Q: The target is the transformation system protein from Campylobacter jejuni, with this sequence: MEHKKHLEQKILQAQILQEKNKISREKLYKELEEVKAVQENTHISKIEIDSKILNISDLKKSFYQNPSYEKALNLAKKYFDIKAYQKTIFWALKANELDKQKQDSWLIFAQAKRALGEEKEAQSALDAYINYYGLMELDGK

The starting nanobody, numbered sequentially along its chain, is: EVQLVESGGGLVQTGDSLRLSCAASGSTFSNAVMAWFRQAPGKQRELVARVFSEWFKEYADFAKVRFTISRDTAKQTVYLQMSSLRPEDTAVYYCAVYRRGRRYWGQGTQVTVSS

Structure prediction before any mutation:
Amino acid sequence: MEHKKHLEQKILQAQILQEKNKISREKLYKELEEVKAVQENTHISKIEIDSKILNISDLKKSFYQNPSYEKALNLAKKYFDIKAYQKTIFWALKANELDKQKQDSWLIFAQAKRALGEEKEAQSALDAYINYYGLMELDGK
Amino acid sequence: EVQLVESGGGLVQTGDSLRLSCAASGSTFSNAVMAWFRQAPGKQRELVARVFSEWFKEYADFAKVRFTISRDTAKQTVYLQMSSLRPEDTAVYYCAVYRRGRRYWGQGTQVTVSS
């Protein structure tokens, strides 16, 4: 019966893991929906866009001097802010190459794909992340 | 249960190209992550390439230039295109699929590259 109790413990642990994974998936999809709502209601002036383009140039220079996940992800976010979604995807993929385990590069990629009307690719990216990494807690960090 | 069937291995010459295929059966893998690993005699099994989607791929350093991983989701199949093969690429190549945090292996296909 020791073998049976061990199996029952593994089954319970798997159920807990699956529930946490469900919660993580739901959080990721909710964040994706929030981006859609913000995008539909956001109006950006030309002056604000021009200022953000200058900031992007400085950050790109910094990235090529010393590449990092955080710099690439920040570039993706800044391009997303000015609705340059193809460039958002480029920098999301650069960030992903530098650290595949960090979820934010996958999330910003999905957000850009959704903004381009490619919903299936957006969902497929998040599903692949969850399927590979399992129950990775989503935190707002 | 997941079953993986590799094919396309064989004996080739240095400089040749070879395409490995791995078909998944049993359940739908439209959102699965798939990979190729290899194991040379006396060595540990090592990652060759992993495909999360057509946009998200990972390659070992030795594979980045010479190998390409791809998948056909409709056929539930993953491919490894290998070019400029070298004797050090001789190994058993294993397909893997990740689903719900678990990794499943195929039986492997032998690739032998003669000098």
């Amino acid at each position: 019966m020791e073998h049976k109790k061990h199996l029952e413990q593994k089954i319970l642990q798997a159920q807990i893991l699956q529930e946490k994974n469900k919660i993580s998936r739901e959080k990721l999809y909710k964040e994706l929906e929030e981006v859609k709502a913000v995008q539909e209601n956001t109006h950006i002036s030309k002056i604000e866009i021009d200022s953000k383009i200058l900031n992007i140039s400085d950050l790109k220079k910094s990235f090529y001097q010393n590449p990092s996940y955080e710099k690439a992800l920040n570039l993706a976010k800044k391009y997303f802010d000015i609705k340059a979604y193809q460039k958002t995807i480029f920098w999301a993929l650069k960030a992903n190459e530098l650290d595949k385990q960090k979820q934010d590069s996958w999330l910003i990629f999905a957000q850009a794909k959704r903004a381009l009307g490619e919903e299936k690719e957006a969902q497929s990216a998040l599903d692949a992340y969850i399927n590979y990494y399992g129950l990775m807690e989503l935190d707002g960090k | 249960e997941v079953q993986l069937v590799e094919s396309g291995g064989g004996l080739v010459q240095t400089g040749d190209s070879l395409r490995l295929s791995c078909a998944a059966s049993g359940s739908t893998f439209s959102n699965a992550v798939m990979a190729w690993f290899r194991q040379a005699p006396g060595k540990q099994r090592e990652l060759v390439a992993r495909v999360f989607s057509e946009w998200f791929k990972e390659y070992a350093d030795f594979a980045k230039v010479r190998f390409t991983i791809s998948r056909d989701t409709a056929k539930q199949t993953v491919y490894l295109q290998m070019s400029s093969l070298r004797p050090e690429d001789t190994a058993v190549y294993y397909c893997a699929v990740y689903r719900r945090g678990r990794r499943y292996w195929g039986q492997g296909t032998q690739v032998t590259v003669s000098s």

A: All structures and outcomes here are computed predictions, and none has been confirmed by experiment.

Q: What happens with p.Phe56Arg and p.Glu58Tyr, both in the binder's CDR2?

A: The starting design has no reliable placement on the target, so neither original residue has contacts to describe. Predicted affinity falls, and the starting design remains the incumbent. The variant cannot be placed reliably either, which leaves the loss unexplained.

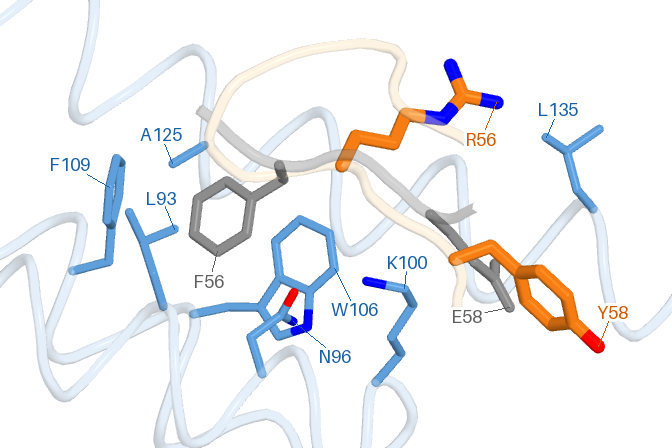
Mutations p.Phe56Arg and p.Glu58Tyr, with old side chains gray, new ones orange and target residues, including Lys100, Trp106 and Phe109, blue. These views use one predicted model apiece and draw its polar contacts as dashes; the discussion ignores those that don't recur across predictions.

Q: And p.Phe52His, in the same loop?

A: The partners of binder Phe52 are likewise unknown at this stage. This variant comes out behind in the prediction and is dropped. Histidine offers a smaller, more polar ring, but without a trustworthy pose that difference cannot be tied to any contact.

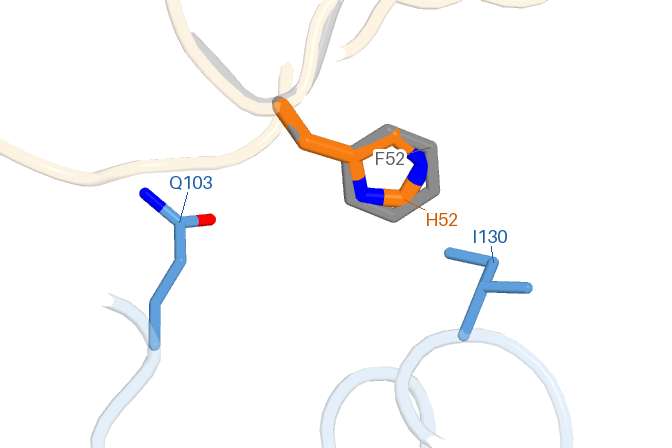
Mutation p.Phe52His, shown with target Gln103 and Ile130.

Q: What about p.Arg99Phe with p.Arg102Leu, in CDR3?

A: Neither arginine can be assigned a partner. Predicted binding is improved, and this variant becomes the incumbent. The binder now has a defined pose, yet neither Phe99 nor Leu102 touches the target consistently. Trading two positive charges for hydrophobic groups may act indirectly, perhaps through loop shape, and neither mutation can be credited alone.

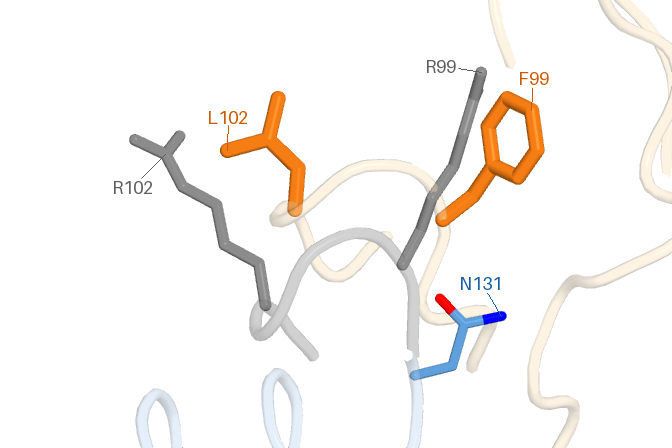
Mutations p.Arg99Phe and p.Arg102Leu, shown with target Asn131.

Q: With those two carried forward, how does p.Ser53Tyr fare?

A: Ser53, in the binder's CDR2, only grazes target Ser124 and Ala128. Computed binding goes down, so serine stays. The variant has no dependable pose; possibly a bulky ring finds too little room beside that target helix.

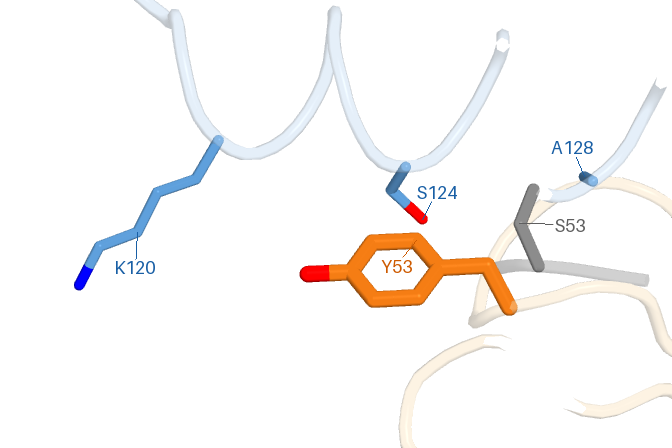
Mutation p.Ser53Tyr with target Lys120, Ser124 and Ala128.

Q: What does p.Tyr98Arg do?

A: Binder Tyr98, in CDR3, rests against target Asn131, Gly134, Leu135 and Leu138. Predicted affinity falls sharply, and the incumbent stands. With arginine, the binder loses its defined placement. A helical surface of glycine and leucines probably suits a flat aromatic ring better than a flexible, charged chain.

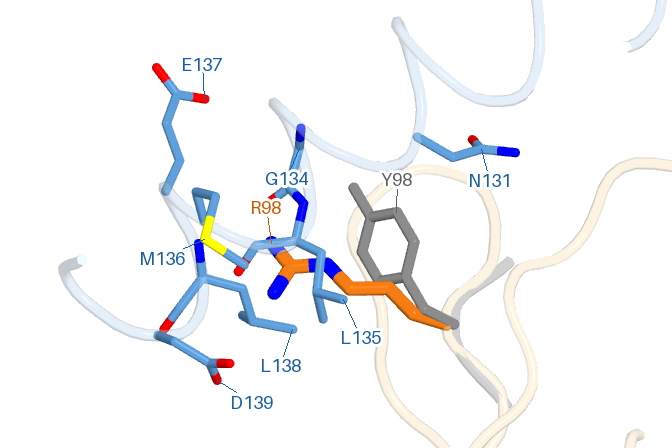
Mutation p.Tyr98Arg with target residues including Asn131, Gly134, Leu135 and Leu138.

Q: How about p.Val33Ile, in CDR1?

A: Binder Val33 touches target Asn131. Predicted binding is essentially unchanged, so valine is kept. Isoleucine holds that contact and also reaches target Leu135, while binder Phe52 picks up target Lys100. The extra carbon seems to fit, but the added contacts bring no clear benefit.

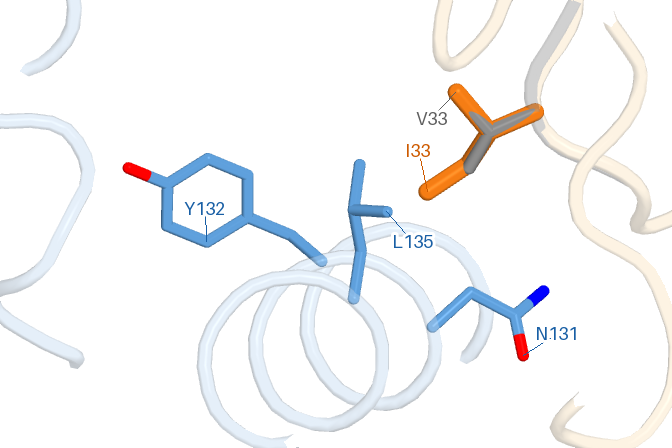
Mutation p.Val33Ile with target Asn131, Tyr132 and Leu135.

Q: What if p.Phe52Leu and p.Phe56Leu are made together?

A: In the incumbent, Phe52 lies against target Tyr132 and Leu135, and Phe56 against target Leu93, Asn96, Trp106, Phe109 and Ala125. The variant is predicted to bind much worse and is set aside. No reliable pose remains. Leucine is still hydrophobic, so shape probably matters somewhere in this pair, though the two effects cannot be separated.

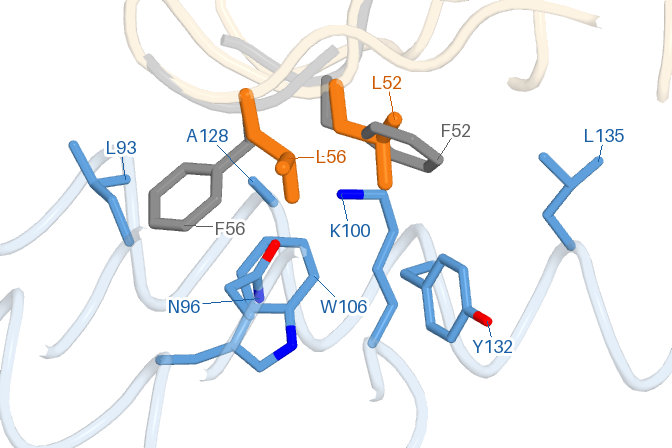
Mutations p.Phe52Leu and p.Phe56Leu with target residues including Leu93, Trp106, Tyr132 and Leu135.

Q: And p.Trp55Leu combined with p.Arg103Leu?

A: Binder Trp55, in CDR2, contacts target Leu93, Phe109 and Lys113. Binder Arg103, in CDR3, leans on target Leu138 and forms a salt bridge with target Asp139. Computed binding drops steeply, and both original residues stay. The variant's position is uncertain. Losing the broad ring, the charge pair or both could account for the drop.

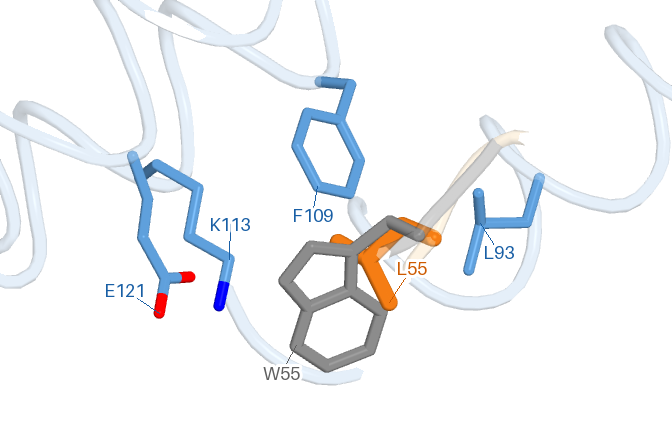
Mutation p.Trp55Leu with target Leu93, Phe109, Lys113 and Glu121.

Q: What comes of p.Phe56Val on its own?

A: Binder Phe56 occupies the largely hydrophobic patch of target Leu93, Asn96, Trp106, Phe109 and Ala125. Predicted affinity rises, making this variant the incumbent.

Valine keeps contact with target Trp106, and the binder shifts. Binder Asn31 now meets target Ser124, and binder Val33 exchanges target Asn131 for Ala128 and Tyr132. Binder Lys57 loses a backbone hydrogen bond to target Lys100, and binder Tyr98 moves off target Gly134. The smaller side chain may let the whole binder settle more favorably, even though it touches less itself.

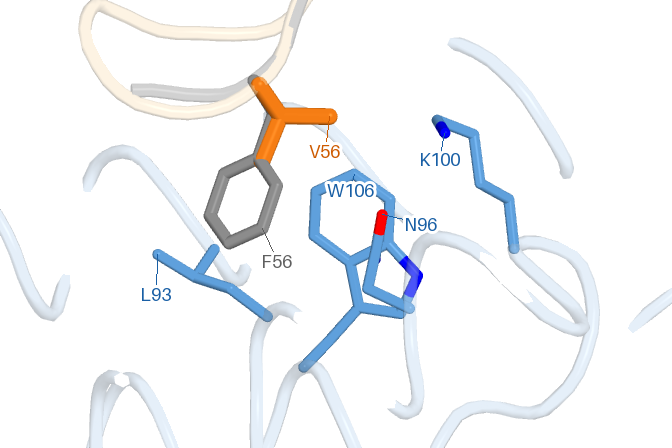
Mutation p.Phe56Val with target Leu93, Asn96, Lys100 and Trp106.

Q: On that background, what is the effect of p.Phe52Ile?

A: Binder Phe52 now sits against target Lys100, Trp106 and Tyr132. The variant comes out far ahead in the prediction and takes over as the incumbent.

Isoleucine has the same partners, but the pose moves again. Binder Val33 gains target Asn131 and Leu135 while leaving Ala128. Binder Arg50 gives up its hydrogen bond and packing with target Tyr132 and rests on target Leu135. A compact hydrophobic side chain, branched near the backbone, plausibly fits beside the target's aromatic rings better than another ring does.

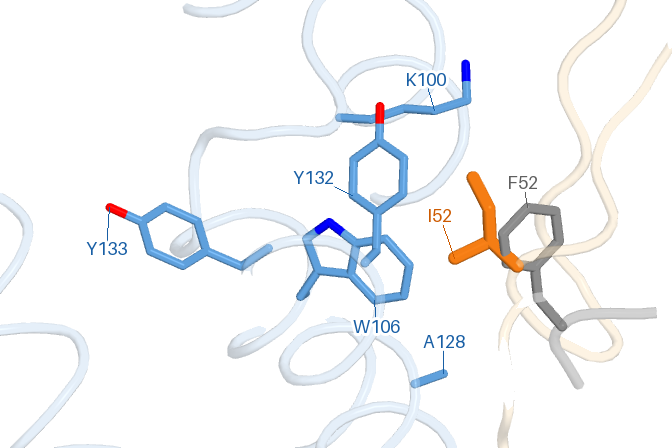
Mutation p.Phe52Ile with target residues including Lys100, Trp106 and Tyr132.

Q: How does p.Val33Ile behave in this incumbent?

A: Here binder Val33 touches target Asn131, Tyr132 and Leu135. Computed binding stays about level, and valine again remains. Isoleucine contacts the same residues, but binder Asn31 loses its hydrogen bond and packing with target Ser124, and binder Arg100 loses a backbone hydrogen bond to target Asn131. The extra bulk appears to be tolerated through small adjustments nearby.

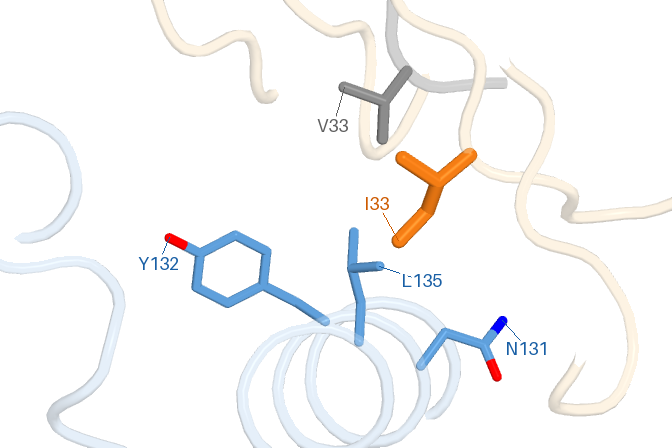
Mutation p.Val33Ile, shown with target Asn131, Tyr132 and Leu135.

Q: What about p.Val56Ile together with p.Arg103Asn?

A: Binder Val56 now contacts target Asn96, Lys100 and Trp106, while binder Arg103 still engages target Leu138 and Asp139. Predicted binding is greatly reduced, so neither mutation is kept.

Binder Ile56 adds target Leu93, and binder Ile52 adds target Ala128. Binder Asn103, however, only brushes target Leu135, Leu138 and Asp139. The missing salt bridge is a likely cause, although a cost from the larger residue at position 56 cannot be excluded.

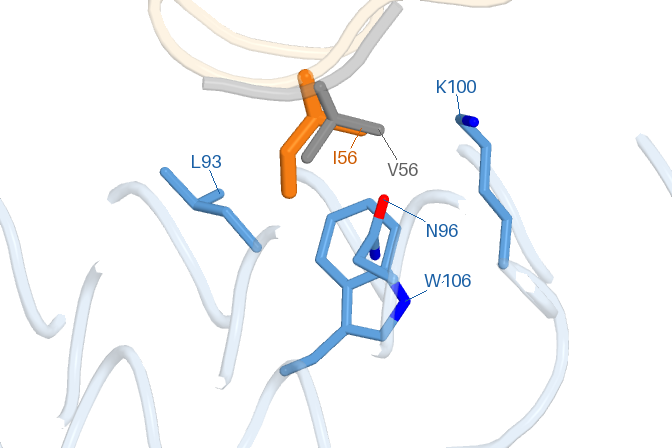
Mutation p.Val56Ile with target Leu93, Asn96, Lys100 and Trp106.

Q: And p.Arg103Asp alone?

A: The binder's arginine lies along target Leu138 and pairs its positive charge with target Asp139. This variant lands far behind in the prediction, leaving the incumbent in place. Aspartate loses both contacts and instead forms a salt bridge with target Lys10, while binder Asn31 loses its hydrogen bond to target Asp127. A short, negative side chain probably cannot cover the leucine and is repelled by the target's aspartate; the new charge pair does not appear to compensate.

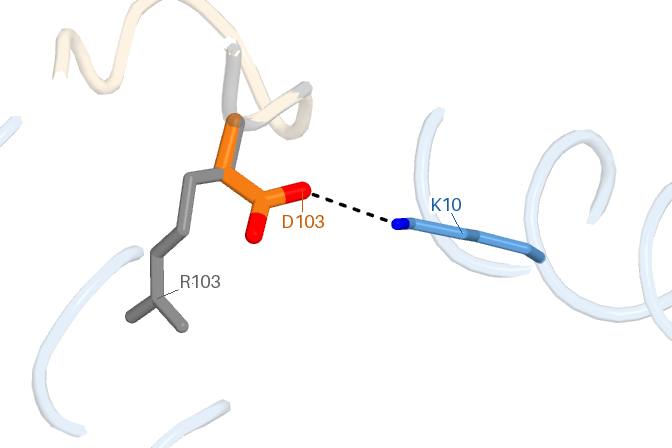
Mutation p.Arg103Asp, shown with target Lys10.

Q: How does p.Tyr98Lys turn out?

A: Binder Tyr98 covers target Asn131, Gly134, Leu135 and Leu138, and hydrogen bonds to the target backbone at Gly134 and Leu135. Predicted affinity falls a long way, so tyrosine is retained. The variant cannot be placed with confidence. As with arginine earlier, a flexible cation seems a poor substitute for a ring that combines broad packing with a hydrogen-bonding hydroxyl.

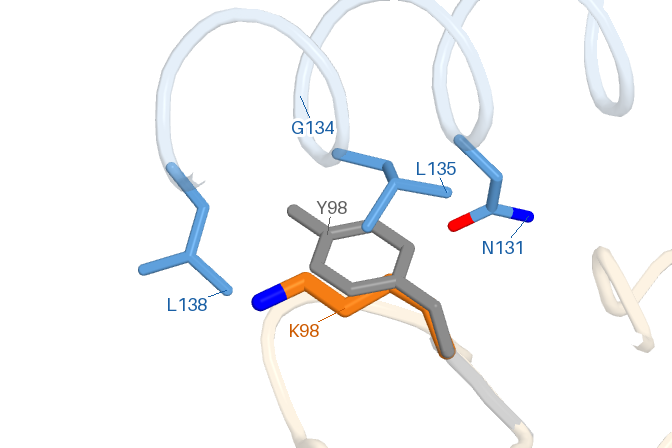
Mutation p.Tyr98Lys with target Asn131, Gly134, Leu135 and Leu138.

Q: What happens with p.Arg50Trp?

A: Arg50, in the binder's CDR2, rests on target Leu135. The variant is predicted to bind far worse and is discarded. No dependable pose emerges. Although tryptophan often packs well with leucine, its rigid bulk may not fit here, or the arginine's charge may matter in a way the contacts do not show.

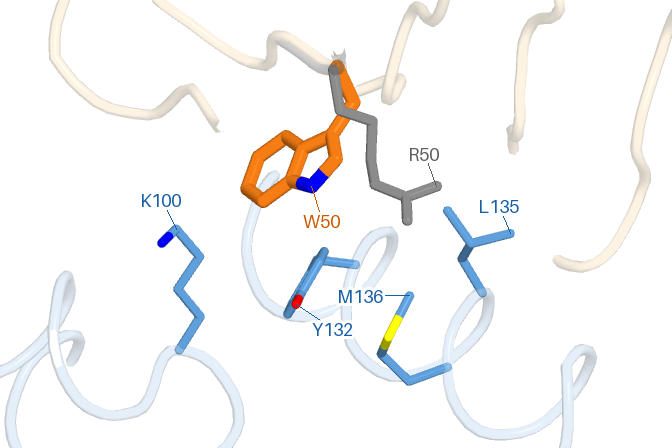
Mutation p.Arg50Trp with target Lys100, Tyr132, Leu135 and Met136.

Q: And p.Val33Thr?

A: Binder Val33 sits against target Asn131, Tyr132 and Leu135. Computed binding goes down, and the incumbent holds.

Threonine hydrogen bonds to target Asn131 and keeps Leu135, but no longer contacts Tyr132. Target Asn131 gains a backbone hydrogen bond with binder Tyr98 and loses those with binder Asn31 and Arg100, while binder Arg103 slips off target Leu138. Because threonine is close to valine in size and isoleucine is tolerated, polarity is the likely problem.

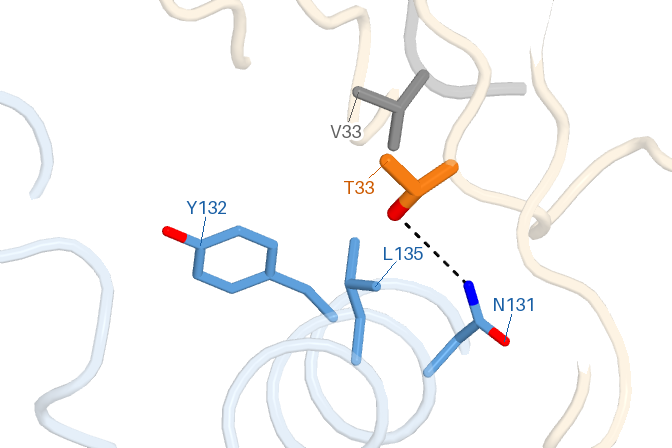
Mutation p.Val33Thr with target Asn131, Tyr132 and Leu135.

Q: What do p.Lys57Ile and p.Arg103Val do together?

A: Binder Lys57, in CDR2, makes only glancing contact with target Lys100, whereas binder Arg103 has its packing with target Leu138 and salt bridge to Asp139. Predicted binding is strongly reduced, and the pair is not adopted. The variant has no settled pose. Losing the arginine is the likelier cause, given the other variants at position 103, but the mutation at 57 may contribute.

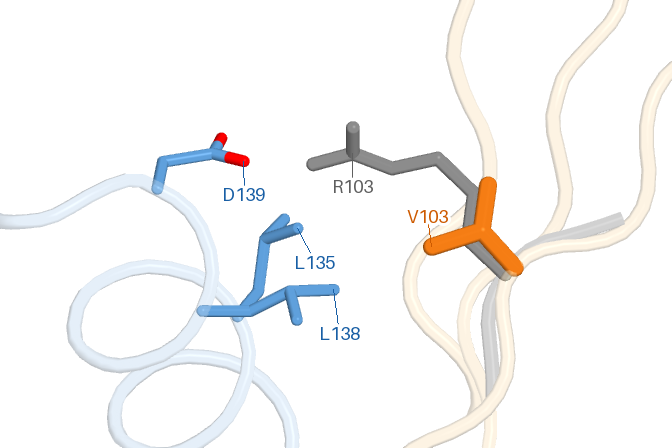
Mutation p.Arg103Val with target Leu135, Leu138 and Asp139.

Q: Which design is best overall?

A: It is the incumbent carrying p.Phe52Ile, p.Phe56Val, p.Arg99Phe and p.Arg102Leu. It is predicted to bind far better than the starting design, with a confidently modelled interface. Its sequence is: EVQLVESGGGLVQTGDSLRLSCAASGSTFSNAVMAWFRQAPGKQRELVARVISEWVKEYADFAKVRFTISRDTAKQTVYLQMSSLRPEDTAVYYCAVYFRGLRYWGQGTQVTVSS

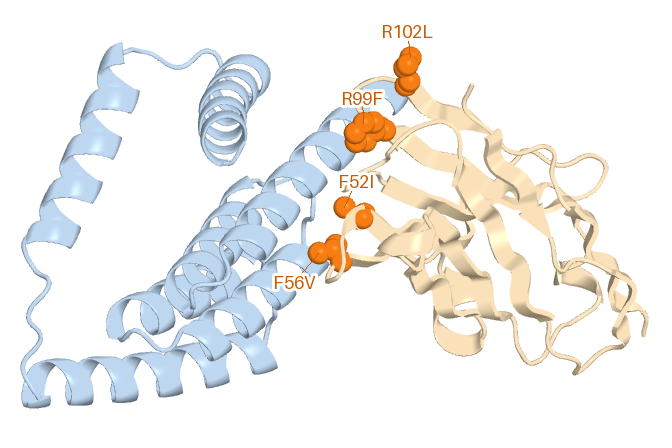
The whole final complex, with the target pale blue, the binder pale orange and side chains that differ from the start as orange spheres.

Q: What does this target want from a binder?

A: In CDR2, the predictions favor compact, branched hydrophobic residues at two positions: Ile52 against target Lys100, Trp106 and Tyr132, and Val56 against target Asn96, Lys100 and Trp106. Nearby, binder Trp55 covers target Phe109, Lys113 and Glu121, though its contribution is never isolated, and binder Arg50 meets target Leu135.

In CDR1, they favor valine or isoleucine at position 33, facing target Asn131, Tyr132 and Leu135. Binder Asn31, never mutated, supplies hydrogen bonds to target Ser124, Asp127 and, through its backbone, Asn131.

In CDR3, they favor tyrosine at 98 on the target helix around Gly134 and Leu135, and arginine at 103 reaching target Leu138 and Asp139. The backbone of binder Arg100 bonds to target Asn131, while binder Phe99 and Leu102 are favored as a pair without steady target contact.

The predictions argue against phenylalanine at binder positions 52 and 56, histidine at 52, large rings at 50 and 53, polar threonine at 33, a positive side chain at 98, and giving up the arginine at 103. They appear to reward fit more than added contacts.